A nanobody against an Ig-like repeat protein from Nocardioides daphniae

How do you grip a surface made mostly of beta strands, where acidic and basic side chains sit side by side? A charge that suits one neighbour may repel the next, and any polar group we bury needs a partner to replace its water. That is the problem posed by our target, an Ig-like domain repeat protein from Nocardioides daphniae.

Here is the target sequence, possibly just one domain of the protein: MVQFRFDIGRDGCGGVDGWYVDNVKVTTCLVAVDVEATHSPSPVEQGKPSKVTVKVSRDGTAGSTPTGEVRLTGPGGKGFGTKTVKNGKATFDLPKNLPLGSHTFTAAYLGEGQFAPAKDQVKVIVKAKAKAGSTTRASVAPKSLRPRQDFKVTVTVKSRAVKTVNGKVVLRVKGAKVGQGTLRNGKVVIKVTRNFKPGKYSLVAAYMGSAKVKASRTTVKFTVRKR

And here is the starting nanobody: QVQLQESGGGLVQPGGSLRLSCAASGLFSSFYDMSWYRQAPGKERELVATTKSRSGTAQYADSVKGRFTISRDNAKNTVSLQMNSLKPEDTAVYYCNLDEKRRGLFSDYWGQGTQVTVSS

Modelled complex:
Amino acid sequence: MVQFRFDIGRDGCGGVDGWYVDNVKVTTCLVAVDVEATHSPSPVEQGKPSKVTVKVSRDGTAGSTPTGEVRLTGPGGKGFGTKTVKNGKATFDLPKNLPLGSHTFTAAYLGEGQFAPAKDQVKVIVKAKAKAGSTTRASVAPKSLRPRQDFKVTVTVKSRAVKTVNGKVVLRVKGAKVGQGTLRNGKVVIKVTRNFKPGKYSLVAAYMGSAKVKASRTTVKFTVRKR
Amino acid sequence: QVQLQESGGGLVQPGGSLRLSCAASGLFSSFYDMSWYRQAPGKERELVATTKSRSGTAQYADSVKGRFTISRDNAKNTVSLQMNSLKPEDTAVYYCNLDEKRRGLFSDYWGQGTQVTVSS
């Protein structure tokens, strides 16, 4: 228990105003608080849910966990709510429509009782949606060529997540481009008219990808005969 | 006043590794976050990795996740960035950043930068 007393004296001179006391304040040193804000998942894929988790702890090794409120603000000071600290934590659900890139949010613990206000910043990182994987398959007809014989390469590209795979296919032999084409309904037939010396060859059929689908490739073999 | 000194940059072949280090001096308290940013010619400065003062929780840019590791030595007030499986697109000036948390205003400090070049 703390008691205060205000005393006033008089020196025996008359005709003076008394003494009055106003705006008495009693203060104490506040307990420092550490605020840690984290974003999860980080990065978050655009259009997917994510959270900011704010941990609030006191300075020192002993004593009660801070109580009170945390306010979350985003870029430009836009408000994202105020939450009560429970068991040293507050959690904020972020909107799914944040733009791509890094956004700085501020978590402000507002202070309560003996616990000082404190803040932390957190980077909310939004990434583009992942491209779907693809599988490239190819066949060569004929597999055994006469000298200077043309041949055809049939290339198919499938993706589990994309029904109609679009994009460019490039054919290479020993690193040199020998043909190209554009998929139609996930398929293209490419005529190769380039002459090859007799021997055994490996042809790489490379799907170059699209906006929604990752590149992939495969290798097929063919032979050019001496006769 | 807080000062940051980066080190460990250099020239490395694709697939190689480098370790960057940033030492802080003049700190008022131990409550600060440290980050690495990078800037390639003609591009904006971008966040690479960040770590929190107490938990050590790390965040990474998607382009470096799984290849880079940020770590922190609070006794030396030093943050390091281990960069593995380096690619030509990692070529940039890398900047250390420090955000000091307990002054009522955030104080944001930057190092002078260290060049990382990935080329054959």

Numbering runs sequentially along each chain, with no antibody scheme. Every structure and every effect on binding here is computed, and none is measured. We compare each variant with the working design, the best so far, and mutations are always in the binder.

We begin with Thr57 to Leu in CDR2 and Asp99 to Glu in CDR3. The threonine rests on the target's Thr38, and the aspartate grazes its Gln121. With these mutations, predicted affinity rises sharply. Leu57 still lies against Thr38, while Glu99 forms a salt bridge with the target's Lys123. The extra reach of glutamate is a plausible reason, though the two changes arrive together. This becomes the working design.

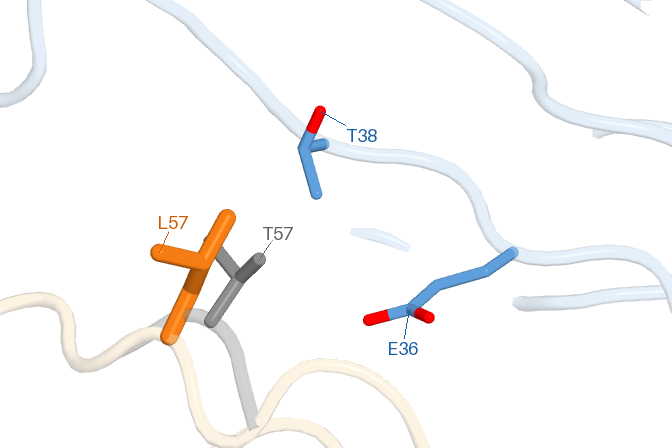
Thr57 to Leu near the target's Glu36 and Thr38, with the old side chain gray, the new one orange and target residues blue. Dashes in these pictures mark polar contacts in a single prediction; a bond that most other predictions lack is treated as absent in the text.

Now take Phe31 to Arg in CDR1 and Gln59 to Glu in CDR2. The phenylalanine brushes the target's Asp59; the glutamine hydrogen-bonds to the target's Ser42 and the backbone of Lys123. What this pair does, basically, is cut predicted binding severely. Arg31 pairs with the target's Asp34 and Asp59, but Glu59 loses the backbone bond, and the binder's Lys65 lets go of Ser42. Glutamate lacks glutamine's amide donor, which may be the trouble. We keep neither mutation.

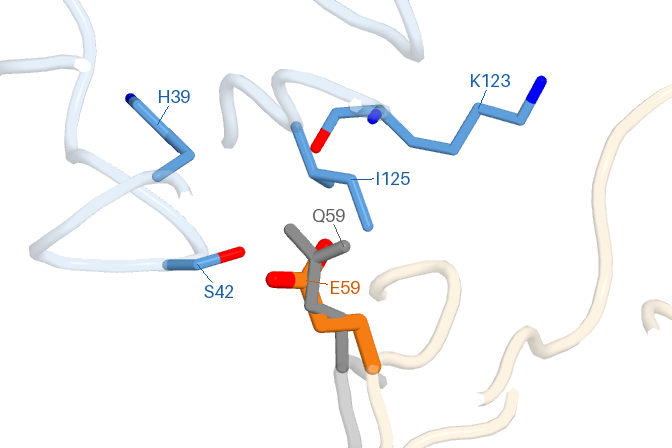
Gln59 to Glu beside the target's His39, Ser42, Lys123 and Ile125.

Next come Glu99 to Leu and Lys101 to Arg, both in CDR3, where the old residues form salt bridges with the target's Lys123 and Asp120, respectively. This variant, modelled in complex with the target, is seemingly no different as a binder. Leu99 settles against the target's Gln121, and Arg101 keeps the Asp120 bridge while bonding to the Val35 backbone. Either the Lys123 bridge is dispensable or these contacts make up for it. The working design stands.

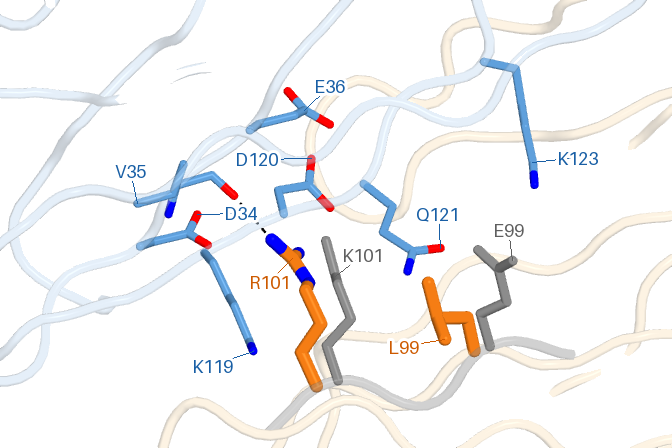
Lys101 to Arg and Glu99 to Leu, with target residues including Val35, Asp120, Gln121 and Lys123.

Consider Ser55 to Asn in CDR2, again with Lys101 to Arg. The serine holds the target's Glu36 through both backbone and side chain, and the lysine pairs with Asp120. Predicted affinity after these mutations: greatly reduced. Arg101 preserves the bridge, but Asn55 retains just one of those bonds, and the binder's Lys52 and Leu57 lose contacts along the target's Glu36 to Thr38. Since Arg101 was tolerated a moment ago, I suspect the larger asparagine unsettles CDR2. We leave both behind.

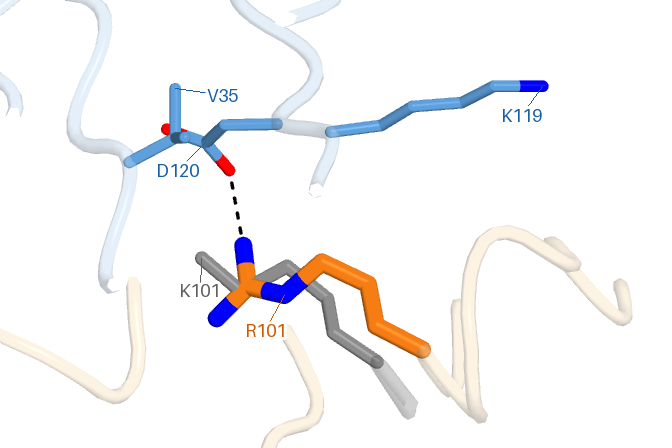
Lys101 to Arg beside the target's Val35, Lys119 and Asp120.

Then we have Leu57 back to Thr, with Phe106 to Leu in CDR3. The old leucine touches the target's Thr38, and the phenylalanine covers its Lys119, Asp120 and Gln121. When these mutations are applied, the model says binding should strengthen. Both new residues keep the same partners, while contacts shift elsewhere, with the binder's Phe31 gaining the target's Ala32 and Val33. Perhaps a smaller side chain at 106 seats more easily, but the contacts do not settle it. We carry both forward.

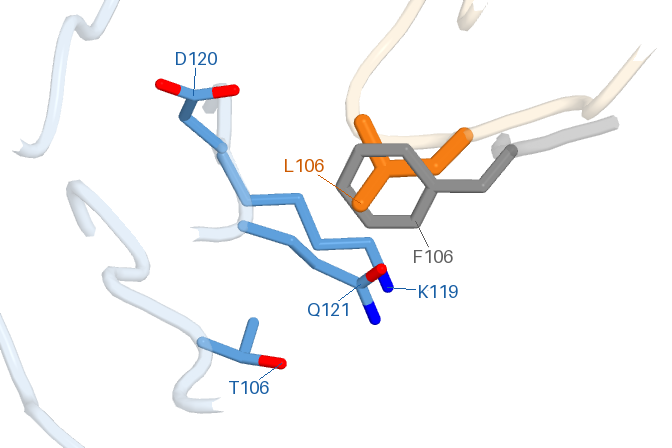
Phe106 to Leu among the target's Thr106, Lys119, Asp120 and Gln121.

Our next variant combines Phe31 to Arg with Arg103 to Gly and Gly104 to Asn in CDR3. Phe31 now lies over the target's Ala32 to Asp34 and Asp59. Arg103 has no stable partner, and Gly104 only skims the target's Pro117 to Lys119. With these three, computed affinity rises. Arg31 bridges both aspartates, Gly103 makes a backbone-to-backbone hydrogen bond with Lys119, and Asn104 packs along the stretch that glycine skimmed. Charge matching and a closer loop may both help, and the earlier loss with Arg31 now points more toward Glu59. All three join the working design.

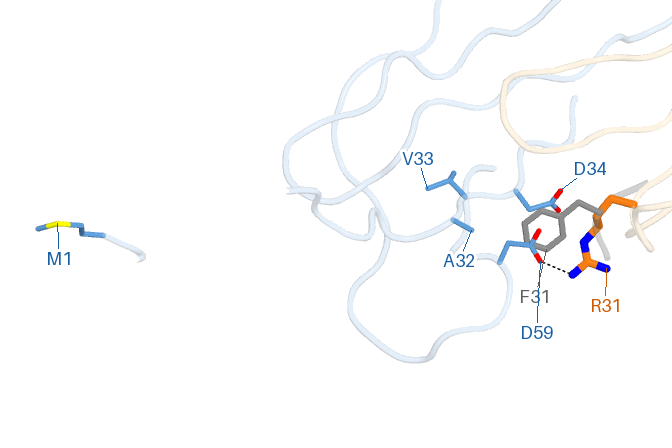
Phe31 to Arg near the target's Ala32, Val33, Asp34 and Asp59.

From there, try Glu99 to Thr and Asn104 to Tyr. By now the glutamate only grazes the target's Gln121, while the asparagine lies along Pro117 to Lys119. What these do, basically, is leave predicted binding about where it was. Thr99 is just as peripheral, and Tyr104 keeps the packing and adds the target's Ala108. There seems to be room for a ring, with no evident reward, so we stay put.

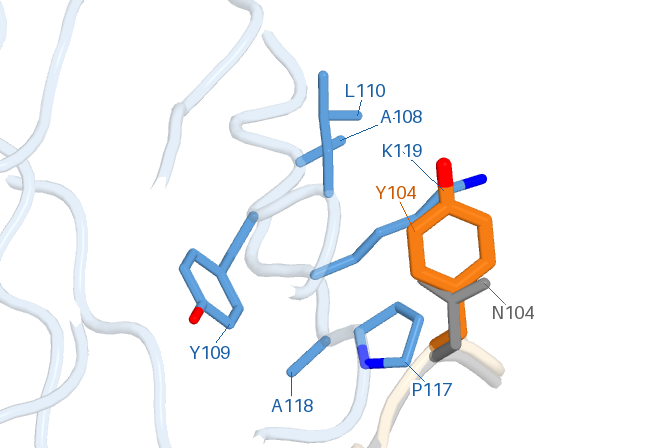
Asn104 to Tyr with target residues including Ala108, Pro117, Ala118 and Lys119.

Now for Asp33 to Trp in CDR1, Gly103 to Pro and Leu106 to Phe. The aspartate sits near the like charge of the target's Asp120, the glycine bonds to Lys119, and the leucine touches Lys119 and Gln121. Modelled with the target, this variant is seemingly a much weaker binder. Trp33 hydrogen-bonds to Asp120 and the Gln121 backbone, and Phe106 adds contact with Asp120. But Pro103, which has no backbone NH, loses its bond, and three CDR2 residues give up contacts with the target's Glu36. Added bulk and a stiffer loop may share the blame, and we keep none of it.

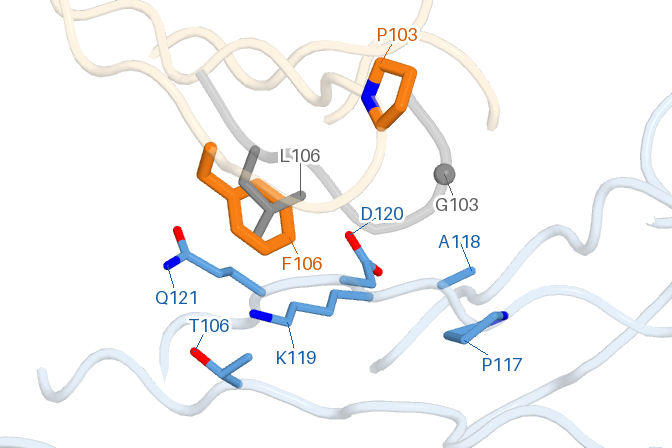
Leu106 to Phe and Gly103 to Pro along the target's Pro117 to Gln121.

Back in CDR2, we have Ser55 to Ala and Thr57 to His. The serine bonds to the target's Glu36, and the threonine now hardly reaches Thr38. Modelled affinity after this pair: essentially unchanged. Ala55 makes no lasting contact, while His57 leans on Thr38. Unless histidine is compensating, the serine's bonds are expendable, and asparagine's earlier difficulty may have been size. The working design stays.

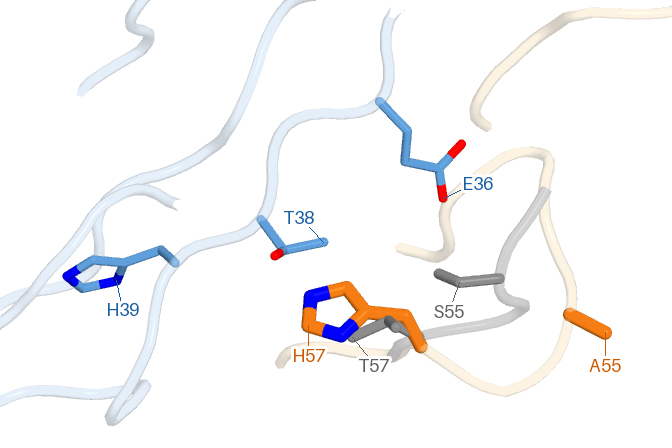
Ser55 to Ala and Thr57 to His beside the target's Glu36, Thr38 and His39.

What about Arg31 back to Phe and Leu106 back to Phe? The arginine pairs with the target's Asp34 and Asp59, and the leucine rests on Lys119 and Gln121. When both are applied, the predicted hold on the target weakens. Both rings find packing, but Arg31's salt bridges are gone, and the framework's Tyr37 and Leu47 lose contacts with the target's Lys123, Ser102 and Ile125. Packing seems a poor substitute for charge pairing, though either reversion could be responsible. We retain Arg31 and Leu106.

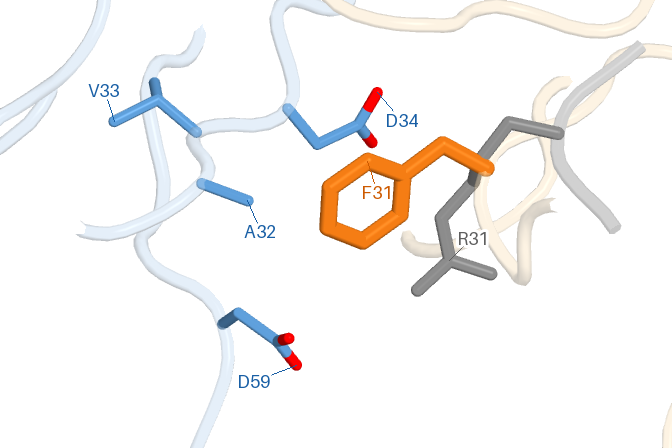
Arg31 to Phe against the target's Ala32, Val33, Asp34 and Asp59.

Here is Lys52 to Tyr in CDR2, with Asn104 to Asp and Leu106 to Phe. The lysine pairs with the target's Asp120 and bonds to the backbones of Ala37 and Gln121; the other two lie around Lys119. With these mutations, predicted affinity falls steeply. The model cannot place the binder reliably, so there are no new contacts to read. Tyrosine could hardly tie two strands together as that ammonium group does, but it is only one suspect of three. We set this variant aside.

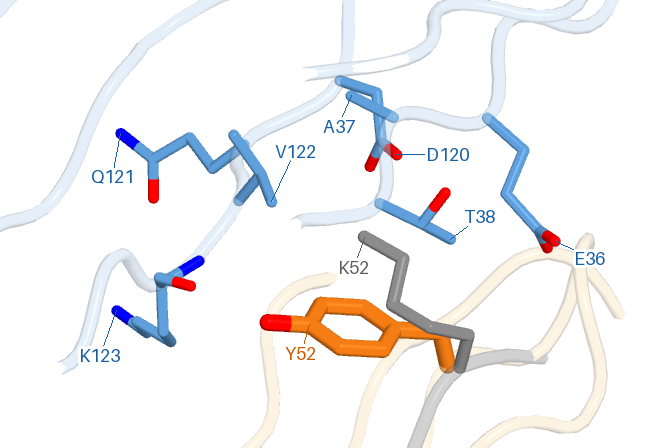
Lys52 to Tyr, overlaid on the working design's pose, near the target's Glu36, Ala37, Asp120 and Gln121.

Take Asp33 to Thr and Glu99 to Pro, replacing the acid near the target's Asp120 and the one skimming Gln121. What they do, basically, is reduce predicted binding drastically. Again no trustworthy pose emerges. Position 99 has accepted leucine and threonine, so proline may distort the base of CDR3, although Asp33 could have a role its contacts do not reveal. Both acids stay.

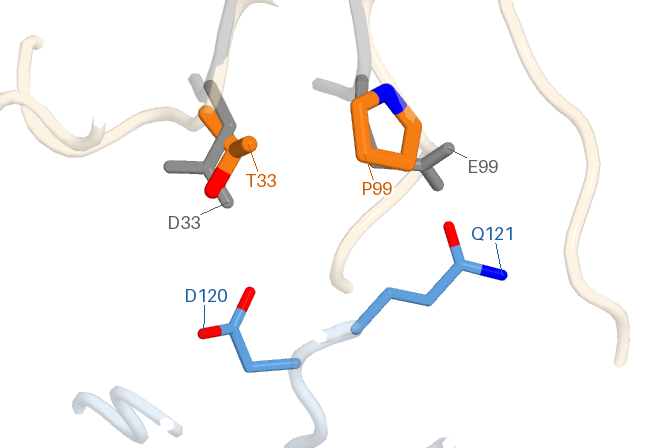
Asp33 to Thr and Glu99 to Pro, with the target's Asp120 and Gln121.

Now Ser53 to Lys in CDR2, Gly103 to Tyr and Leu106 to Asp. The serine brushes the target's Glu36, and the other two engage Lys119. In the modelled complex, this variant is seemingly a weaker binder. Tyr103 trades the backbone bond for packing on the target's Pro117, and Asp106 pairs with Lys119. Lys53 takes up the target's Asp120 and Val35 backbone, just as the binder's Lys101 loses both, so the lysines may simply compete. Nothing is carried forward.

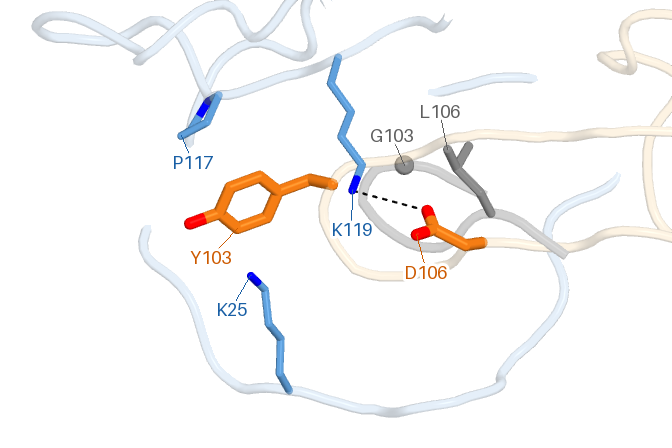
Gly103 to Tyr and Leu106 to Asp near the target's Pro117 and Lys119, with the previous binder overlaid on the new pose.

Consider Gly103 to Pro with Asn104 to Gln, where the old residues hold the target's Pro117 to Lys119 by a backbone bond and packing. Computed affinity after this pair: reduced. Pro103 has no lasting contact, and Gln104 only grazes Pro117. Since tyrosine fitted at 104, I lean toward proline pulling the loop away. The working design is unchanged.

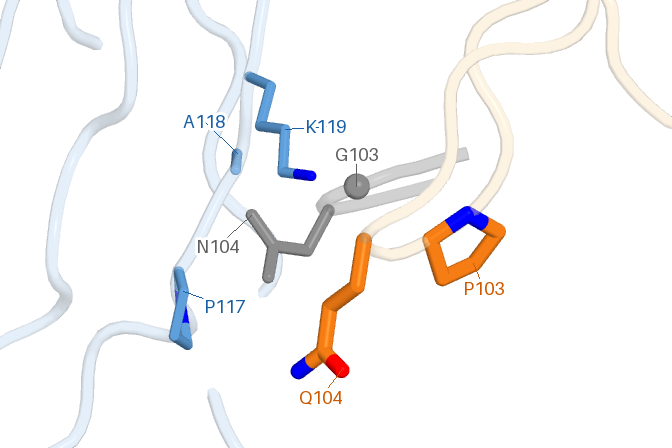
Asn104 to Gln and Gly103 to Pro beside the target's Pro117, Ala118 and Lys119.

Then there is Arg54 to Gly in CDR2, with Gly103 to His and Leu106 to Gln. The arginine pairs with the target's Asp34, while the glycine and leucine meet Lys119. When these are applied, binding should weaken, according to the model. Gly54 keeps a backbone bond to the target's Glu36 but has no salt bridge, His103 loses the bond to Lys119, and Gln106 packs only on Gln121. Any of these losses could contribute, and we keep none of the three.

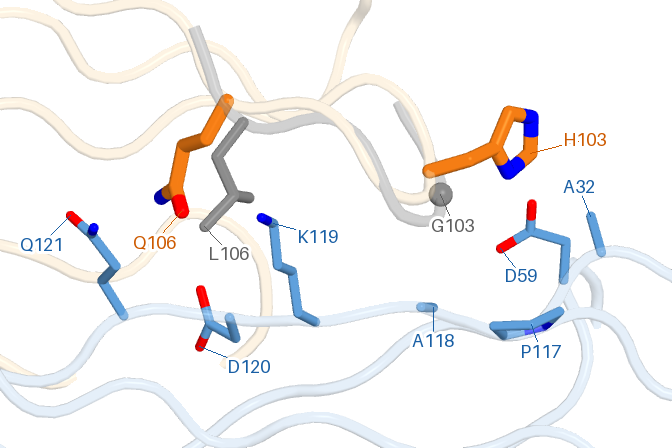
Leu106 to Gln and Gly103 to His, with target residues including Ala118, Lys119 and Gln121.

So the best design overall carries Phe31 to Arg, Asp99 to Glu, Arg103 to Gly, Gly104 to Asn and Phe106 to Leu. It is predicted to bind far better than the start, with a confidently modelled interface.

Here is its sequence: QVQLQESGGGLVQPGGSLRLSCAASGLFSSRYDMSWYRQAPGKERELVATTKSRSGTAQYADSVKGRFTISRDNAKNTVSLQMNSLKPEDTAVYYCNLEEKRGNLLSDYWGQGTQVTVSS

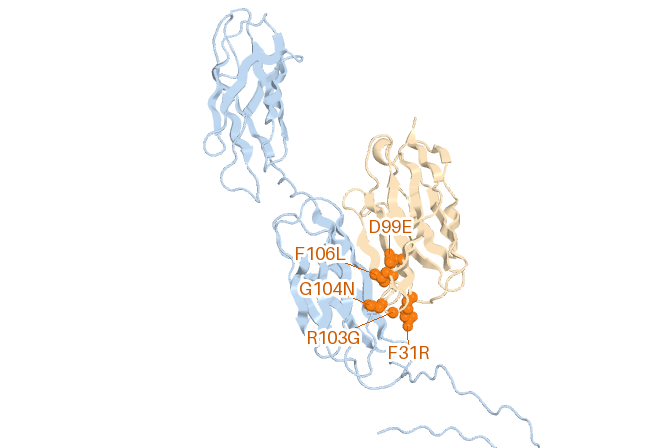
The whole final complex, with the target pale blue, the binder pale orange and side chains that differ from the start as orange spheres.

What does this target want? The predictions favor positive side chains at binder positions 31, 52, 54 and 101, facing the target's Asp34, Asp59 and Asp120. They favor a neutral amide at 59, reaching the target's Ser42 and Lys123 backbone, and the best model also keeps framework support from Tyr37, Leu47, Asp62 and Lys65. Along the target's Pro117 to Gln121, they favor glycine at 103 for backbone contact, asparagine or tyrosine at 104, and leucine at 106. Position 55 seems to want something small, while 57 and 99 are more forgiving.

The predictions discourage proline at 99 or 103, glutamate at 59, a ring at 52 and an extra lysine competing for the target's Asp120. Even replacing the binder's awkward-looking Asp33 brings no predicted gain in the combinations tried. Because these mutations came in groups, each preference remains an inference for experiment to test.